Q: The target is a phosphorelay protein from Sulfitobacter: MRDFAIQNLDQDCFGIPFLECLEERRNLVAQHALAAWDGETTDGINTNLAEARIVLQQITQEAIPAGFHALGMTAQHCDAQMLAHLDGPYSDLAICPGEVIWWVDMFAQACQEILDRYFPQTYLEARAS

The starting nanobody, numbered sequentially along its chain, is: QVQLVEYGGGSVQAGGYLRLSCVASGSSISNYLMGWYRQAPGKERELVASILGFIPPNYADSVKGRFTISRDNAKNTVYLQMNSLKPEDTAVYYCAAKDRYDPSKRYWGQGTQVTVSS

Predicted complex (target, then binder):
């Protein structure tokens, strides 16, 4: 249920350190995942997945103690899917599995639901400009 | 299996605009990474834009700021809004759906011609 009452919710949510970086971290994960999916070389694909995993692990470590268990579990699953490819039999082929991008999209959705709840539209519009 | 049909191609003068549509049938576009590609004569087919869900859409550098990809799941349709068209945008534009189960396999439409004259 989304609350549309505009009663200075920005000020109540702003002091949570994990949430202040979430949008940027979501975008970094998405950028690396798309670069891996579009990648043409083994090194390019695997480097981008490794970079995405670093950010996902930071999110996993911080989200669960902050009370965002579902987000933390989703980040952990994305990390596990990327690791499974990197350790798997196809990691030396220039192929990134499509499932990786689908899990990243589900992670991005979970992030957006939290951002919508804790950062009202006025704050998000100012940051987008 | 998904079938894709492109609409909206045509001829315009430089600086003009066009909106392409890709209507899908046989499966929901929500199950695919959807994209627009283009191929100019004598050139290889290149990605123009792609869209999935909550990930920011991806664009080729040559079209950033001018083209916008969007989707309407209820109409099972993907759009490409092309603004500030240039002669180098002249190409056959193809809609593509990348299969989540076989990432090496793409499904293609028949293409629609876009011609931008000076």
């Amino acid at each position: 249920m989304r609350d549309f009452a505009i009663q200075n919710l920005d000020q109540d949510c702003f002091g949570i350190p994990f949430l202040e970086c979430l949008e940027e971290r979501r975008n970094l994960v998405a950028q690396h995942a798309l670069a891996a999916w579009d990648g043409e070389t083994t090194d390019g694909i695997n480097t981008n997945l490794a970079e995405a995993r670093i950010v996902l692990q930071q999110i996993t470590q911080e989200a669960i103690p902050a009370g965002f268990h579902a987000l933390g579990m989703t980040a952990q699953h994305c990390d596990a899917q990327m690791l499974a490819h990197l350790d798997g039999p196809y990691s030396d082929l220039a192929i990134c599995p499509g499932e990786v991008i689908w899990w990243v999209d589900m992670f991005a959705q979970a992030c957006q639901e939290i951002l919508d709840r804790y950062f009202p539209q006025t704050y998000l519009e100012a940051r987008a400009s | 299996q998904v079938q894709l049909v492109e609409y909206g191609g045509g001829s315009v003068q430089a600086g003009g605009y066009l909106r392409l549509s890709c209507v899908a049938s046989g499966s929901s576009i929500s199950n695919y990474l959807m994209g627009w590609y283009r191929q100019a004569p004598g050139k290889e087919r290149e990605l123009v834009a792609s869209i999935l869900g909550f990930i920011p859409p991806n664009y080729a550098d040559s079209v950033k700021g001018r083209f916008t990809i969007s989707r309407d799941n209820a109409k099972n349709t993907v759009y490409l809004q092309m603004n500030s068209l240039k002669p180098e945008d002249t190409a056959v534009y193809y809609c593509a759906a990348k299969d989540r189960y076989d990432p090496s396999k793409r499904y293609w439409g028949q293409g629609t011609q876009v011609t931008v004259s000076s």

A: Every structure and binding outcome here is a prediction from modeled complexes, not a measurement.

Q: The first step is Phe54Gly, in the nanobody's CDR2. What happens?

A: It is predicted to be neutral. Glycine gives up the ring's packing against target Ala108 and Gln109 but keeps the backbone hydrogen bond to target Asp105, which suggests the backbone matters more here. The starting design remains the running best.

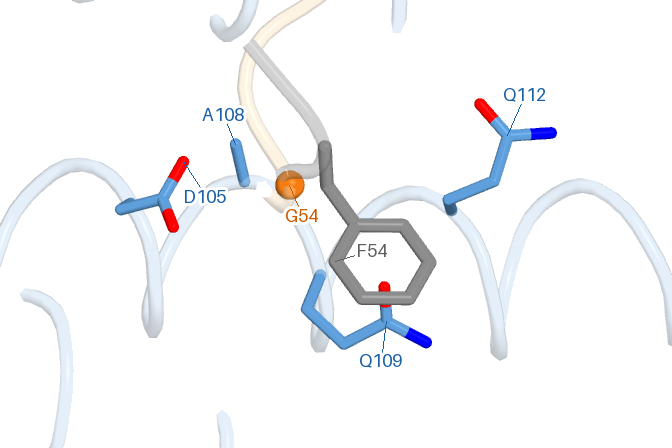
Phe54Gly near target Asp105, Ala108, Gln109 and Gln112, with the old side chain gray, the new one orange and target residues blue. Only one of the repeated predictions is pictured each time, with dashes for its possible hydrogen bonds; the discussion ignores those that don't recur across predictions.

Q: What about Ser30Pro + Leu33Asn, in CDR1?

A: Predicted affinity is about unchanged, so neither swap is kept. Position 30 only grazed the target to begin with. Asn33 lies against target Trp37, as leucine did, and adds a hydrogen bond to target Asp38. Losses elsewhere may offset that, including the backbone bond from binder Ile55 to target Asp105.

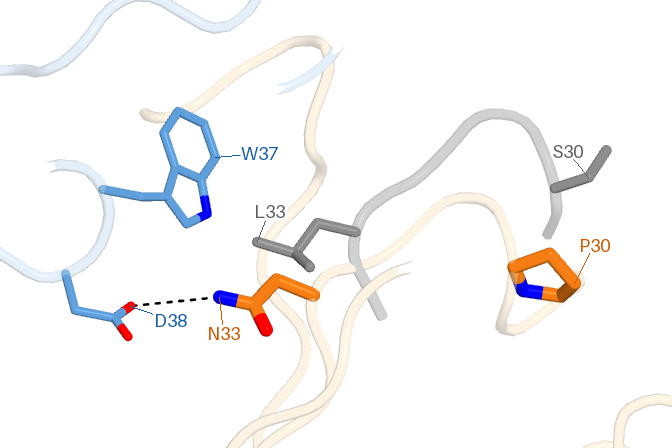
Leu33Asn and Ser30Pro, with target Trp37 and Asp38.

Q: And Leu52Ser, in CDR2?

A: The predicted effect is strongly negative. Leucine rests on target Ile101, Trp102 and Asp105, whereas the serine variant has no reliable placement on the target. A small polar side chain probably leaves this largely hydrophobic patch uncovered.

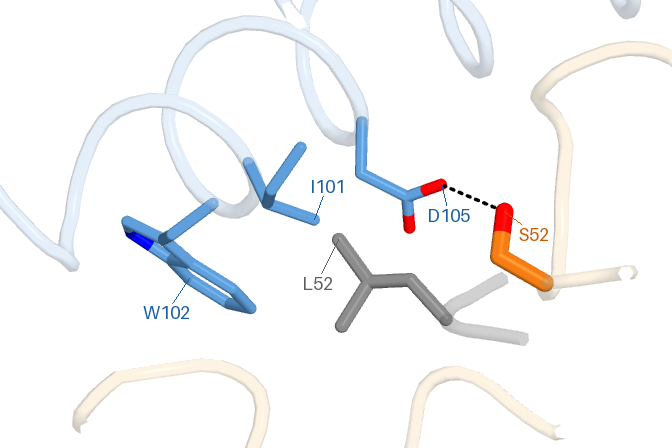
Leu52Ser, with target Ile101, Trp102 and Asp105.

Q: How does Asn58Lys + Arg100Pro fare?

A: Predicted affinity decreases. In the running best, Asn58 in CDR2 touches target Leu34, and Arg100 in CDR3 lies against target Trp102. The variant's binding position is uncertain, so there are no new contacts to interpret, and neither swap can be singled out.

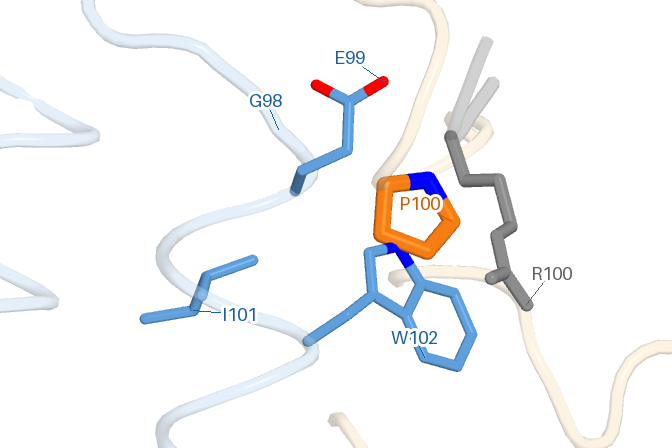
Arg100Pro laid onto the earlier pose, with target Gly98, Glu99, Ile101 and Trp102.

Q: What does Leu52Phe + Arg100Pro do?

A: The pair is predicted to be beneficial and becomes the running best. Phe52 meets the same target residues as leucine, and its larger ring may cover them more fully. Pro100 keeps arginine's contact with target Trp102 and also reaches target Trp37 and Ile101, nonpolar partners that suit its ring. Binder Ile55 loses its backbone bond to target Asp105. This step alone cannot divide the credit between the swaps.

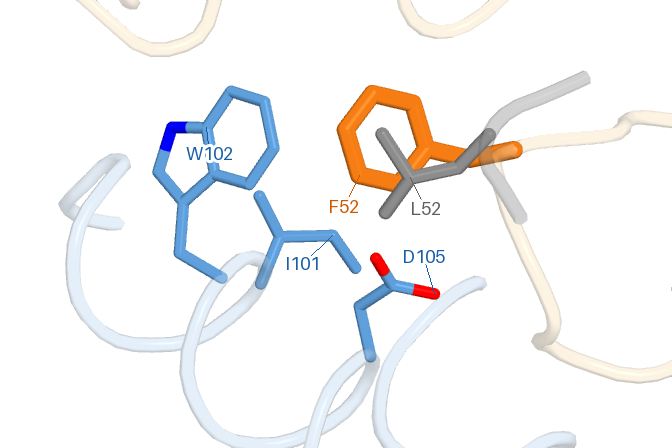
Leu52Phe, with target Ile101, Trp102 and Asp105.

Q: Next is Phe54Ile + Ile55Asp, both in CDR2.

A: Predicted affinity decreases sharply, and the complex can no longer be modeled with confidence. Phe54 had bonded through its backbone to target Asp105, while Ile55 nestled among target Ala30, Leu34, Ile101, Val104 and Asp105. A negative charge among hydrophobic groups and beside another aspartate is the likelier problem, though it is not tested alone.

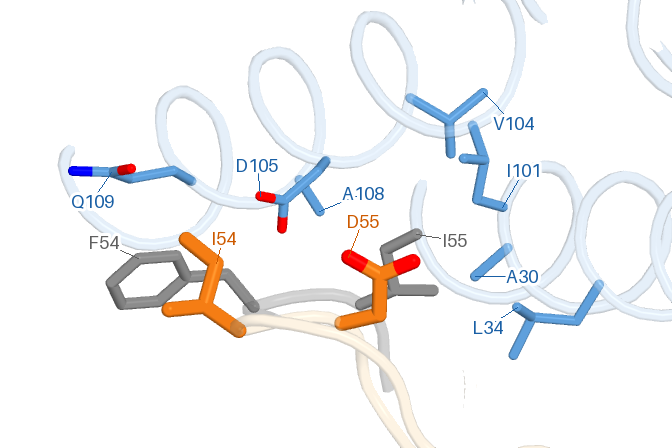
Ile55Asp and Phe54Ile laid onto the earlier pose, with target Ala30, Leu34, Ile101, Val104, Asp105, Ala108 and Gln109.

Q: What comes of Pro57Asp + Ser104Asp, in CDR2 and CDR3?

A: The predicted effect is neutral, and the running best stands. The old residues only brushed target Leu34 and Ile95, and neither aspartate finds a lasting partner. Other contacts rearrange without net benefit. Binder Lys98 trades a hydrogen bond to the backbone of target Trp37 for a salt bridge with target Asp38, and binder Pro100 gains a backbone bond to that tryptophan.

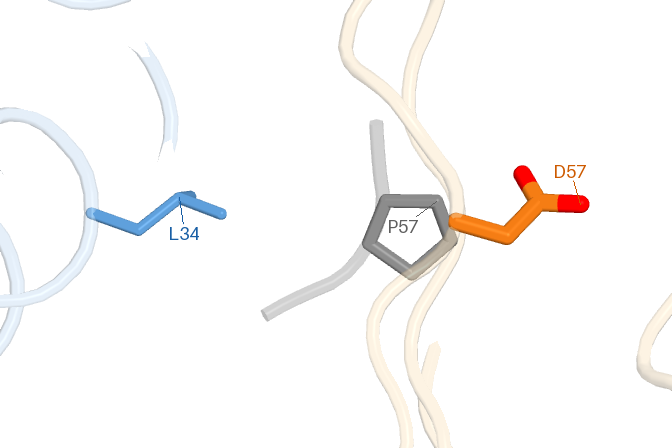
Pro57Asp, with target Leu34.

Q: And Asn58Gln + Ser104Arg?

A: Predicted affinity increases, and both swaps join the running best. Gln58 stays against target Leu34, while Arg104, much longer than serine, hydrogen-bonds to the backbone of target Gly39. The rearrangement from the previous step recurs, but it brought no benefit there. The gain may therefore come from glutamine's fit, arginine's reach or both.

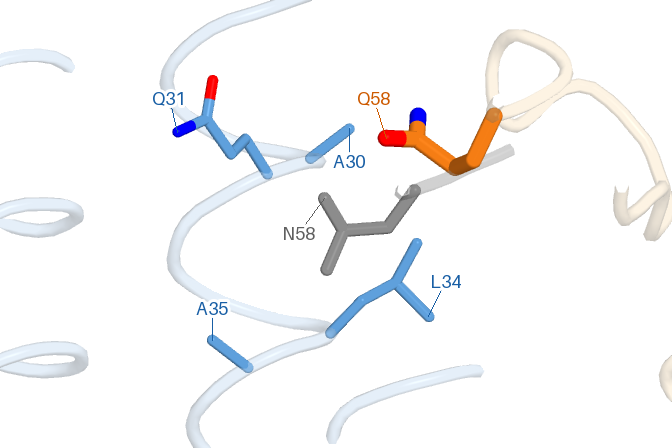
Asn58Gln, with target Ala30, Gln31, Leu34 and Ala35.

Q: What about Lys98Arg, in CDR3?

A: The predicted effect is positive, making this the running best. Like lysine, arginine lies on target Trp37 and forms a salt bridge with target Asp38. Its flat, charged tip may suit both the ring and the carboxylate better. That is an inference, since it gains no new partner, and binder Pro100 loses touch with target Trp102.

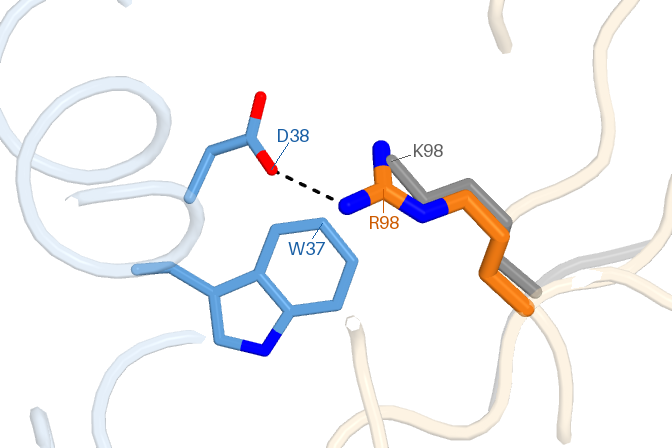
Lys98Arg, with target Trp37 and Asp38.

Q: Staying in CDR3, how does Asp99Met + Arg104Asn do?

A: It is predicted to be deleterious. Position 99 only skims target Trp37 with either residue. Arg104 by now has just fleeting contact with target Gly39, Glu40 and Ala94, and asparagine has no consistent contact. Losing a positive charge near an acidic loop might matter, but such faint contacts explain little.

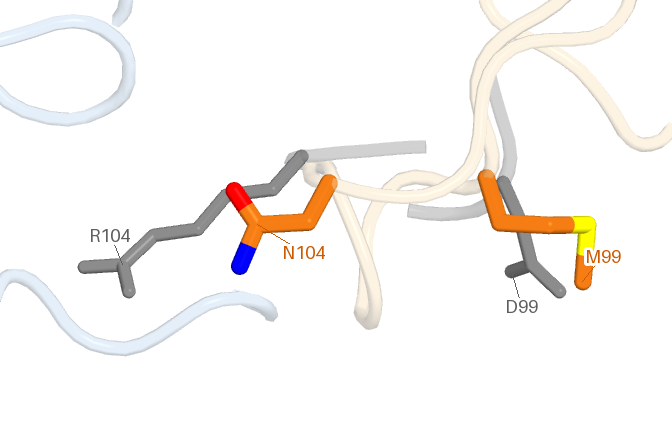
Arg104Asn and Asp99Met, with the old binder laid onto the new pose and no target residue close enough to draw.

Q: What happens with Leu33Tyr + Pro103Tyr, in CDR1 and CDR3?

A: Predicted affinity decreases. Both positions keep touching target Trp37, with Tyr33 also reaching target Leu34, and Tyr103 reaching target Ile95, Pro97 and Gly98. But the nanobody shifts, and binder Pro100 loses its backbone bond to target Trp37. The added bulk may displace a better fit.

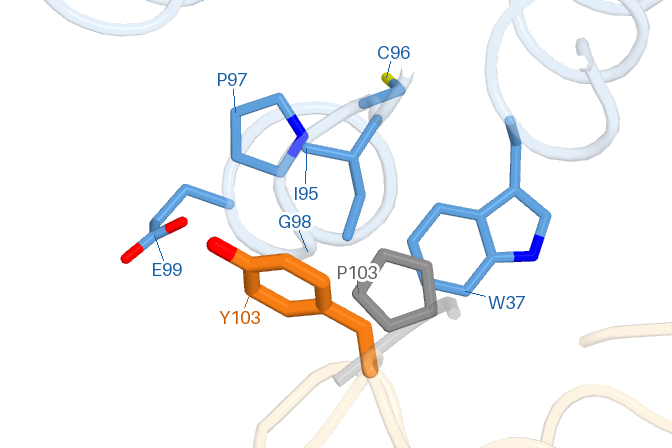
Pro103Tyr, with the old binder laid onto the new pose, beside target Trp37, Ile95, Cys96, Pro97, Gly98 and Glu99.

Q: And Phe52Leu, restoring the original residue?

A: The predicted effect is strongly negative. Phenylalanine covered target Ile101, Trp102 and Asp105, and with leucine no dependable pose emerges. This isolates the ring's value in the running best. Leucine did support a pose in the starting design, so the need may depend on other swaps, such as Arg100Pro.

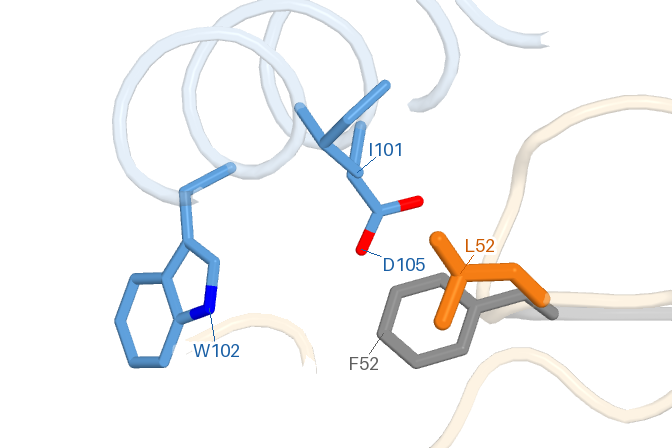
Phe52Leu, with target Ile101, Trp102 and Asp105.

Q: What does Asp99Tyr do?

A: It is predicted to be neutral and is not kept. Tyrosine, like aspartate, hardly reaches target Trp37. This tolerance hints that Arg104Asn was the costlier half of its pair, although methionine at 99 is not tested alone.

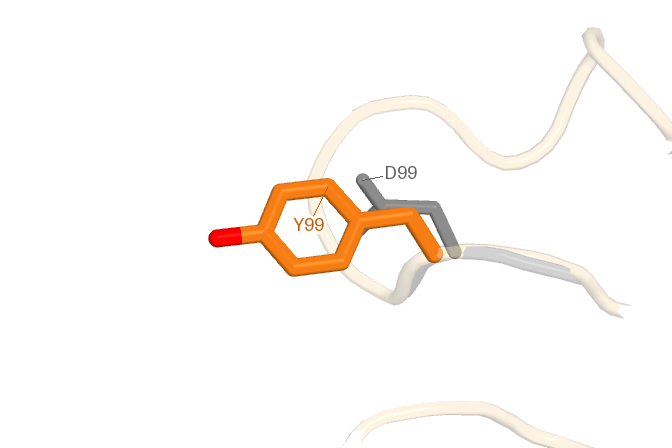
Asp99Tyr, with no target residue close enough to draw.

Q: How about Ile55Leu, in CDR2?

A: Predicted affinity decreases. Leucine keeps contact with target Leu34 and Val104 but loses target Asp105, and the neighboring binder Pro56 comes away from target Arg26. The two side chains are equal in size and similarly hydrophobic, so the site seems to prefer isoleucine's branching close to the backbone.

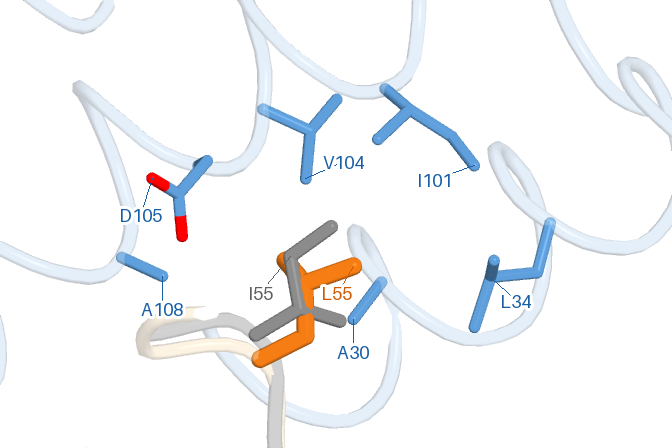
Ile55Leu, with target Ala30, Leu34, Ile101, Val104, Asp105 and Ala108.

Q: And Ile55Leu + Tyr101Ile?

A: This pair is also predicted to be deleterious. Leu55 shows the same losses as before. In CDR3, Tyr101 had spread across target Gly98, Glu99 and Trp102, while isoleucine only grazes the glycine. Because Ile55Leu is unfavorable by itself, the cost of losing the tyrosine is unclear.

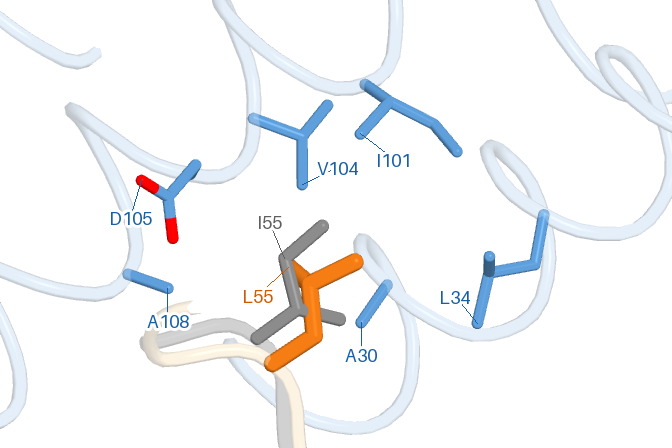
Ile55Leu in the paired variant, with target Ala30, Leu34, Ile101, Val104, Asp105 and Ala108.

Q: What about Ser30Phe + Tyr101Trp?

A: The predicted effect is negative. Phe30, like serine, scarcely meets target Trp102, and Trp101 keeps the tyrosine's partners. Binder Pro100 moves off target Ile101 and onto target Trp102. The larger ring may be nudging CDR3, but the contacts give no clear cause.

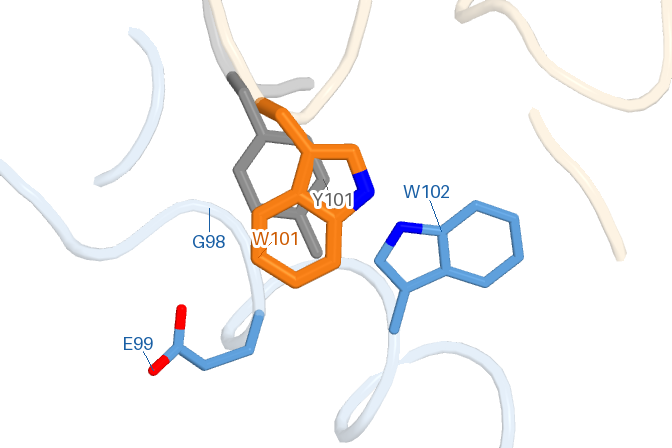
Tyr101Trp, with target Gly98, Glu99 and Trp102.

Q: And Gln58Met?

A: Predicted affinity decreases steeply. Methionine keeps glutamine's contact with target Leu34 and adds target Ala35. Elsewhere some contacts form, but binder Pro56 leaves target Asn27, binder Tyr101 leaves target Gly98, and binder Pro100 loses its backbone bond to target Trp37. A polar amide may suit this spot better, though the size of the drop is hard to explain.

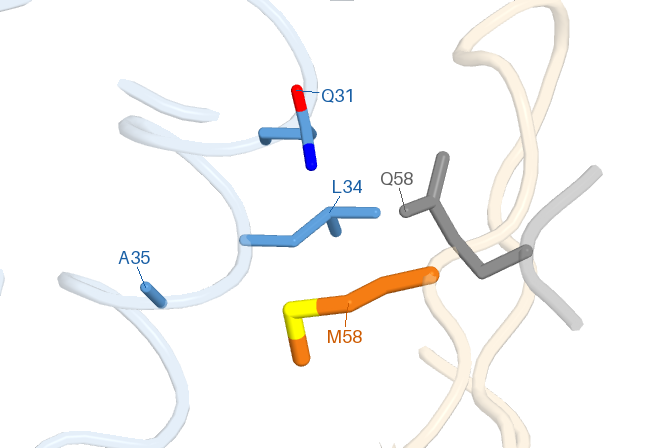
Gln58Met, with target Gln31, Leu34 and Ala35.

Q: Which design comes out best overall?

A: The one carrying Leu52Phe + Asn58Gln + Lys98Arg + Arg100Pro + Ser104Arg. Its predicted affinity is far above the start's, and its interface is modeled with confidence.

Its sequence is: QVQLVEYGGGSVQAGGYLRLSCVASGSSISNYLMGWYRQAPGKERELVASIFGFIPPQYADSVKGRFTISRDNAKNTVYLQMNSLKPEDTAVYYCAARDPYDPRKRYWGQGTQVTVSS

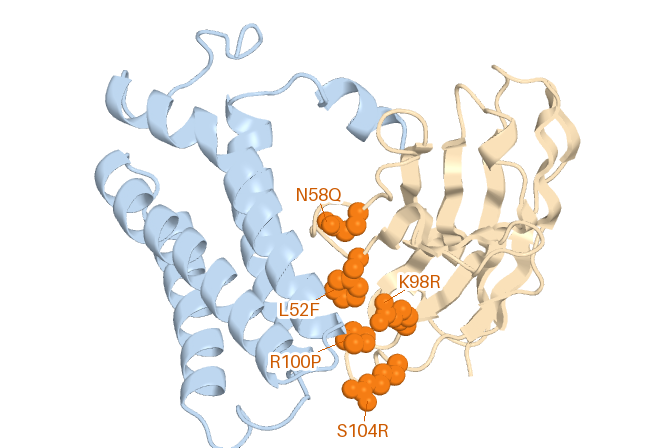
The final complex, with the target pale blue, the binder pale orange and side chains that differ from the start as orange spheres.

Q: So what does this target want from a binder?

A: The predictions favor well-fitted hydrophobic cover of its helical surface. In CDR2, that means an aromatic Phe52 on target Ile101 and Trp102, and Ile55 against target Leu34 and Val104. The backbone at binder position 54 bonds to target Asp105, and glutamine suits binder position 58.

In CDR3, they favor Arg98 on target Trp37 and Asp38, with compact prolines at binder positions 100 and 103 against the same tryptophan. Binder Tyr101 and Arg104 are worth keeping, although the evidence for them, and for the prolines, comes from paired swaps.

They disfavor a smaller side chain at binder position 52, leucine at 55, methionine at 58, and probably negative charge at 55 or tyrosines at both 33 and 103. Touching more of the target does not by itself raise predicted affinity.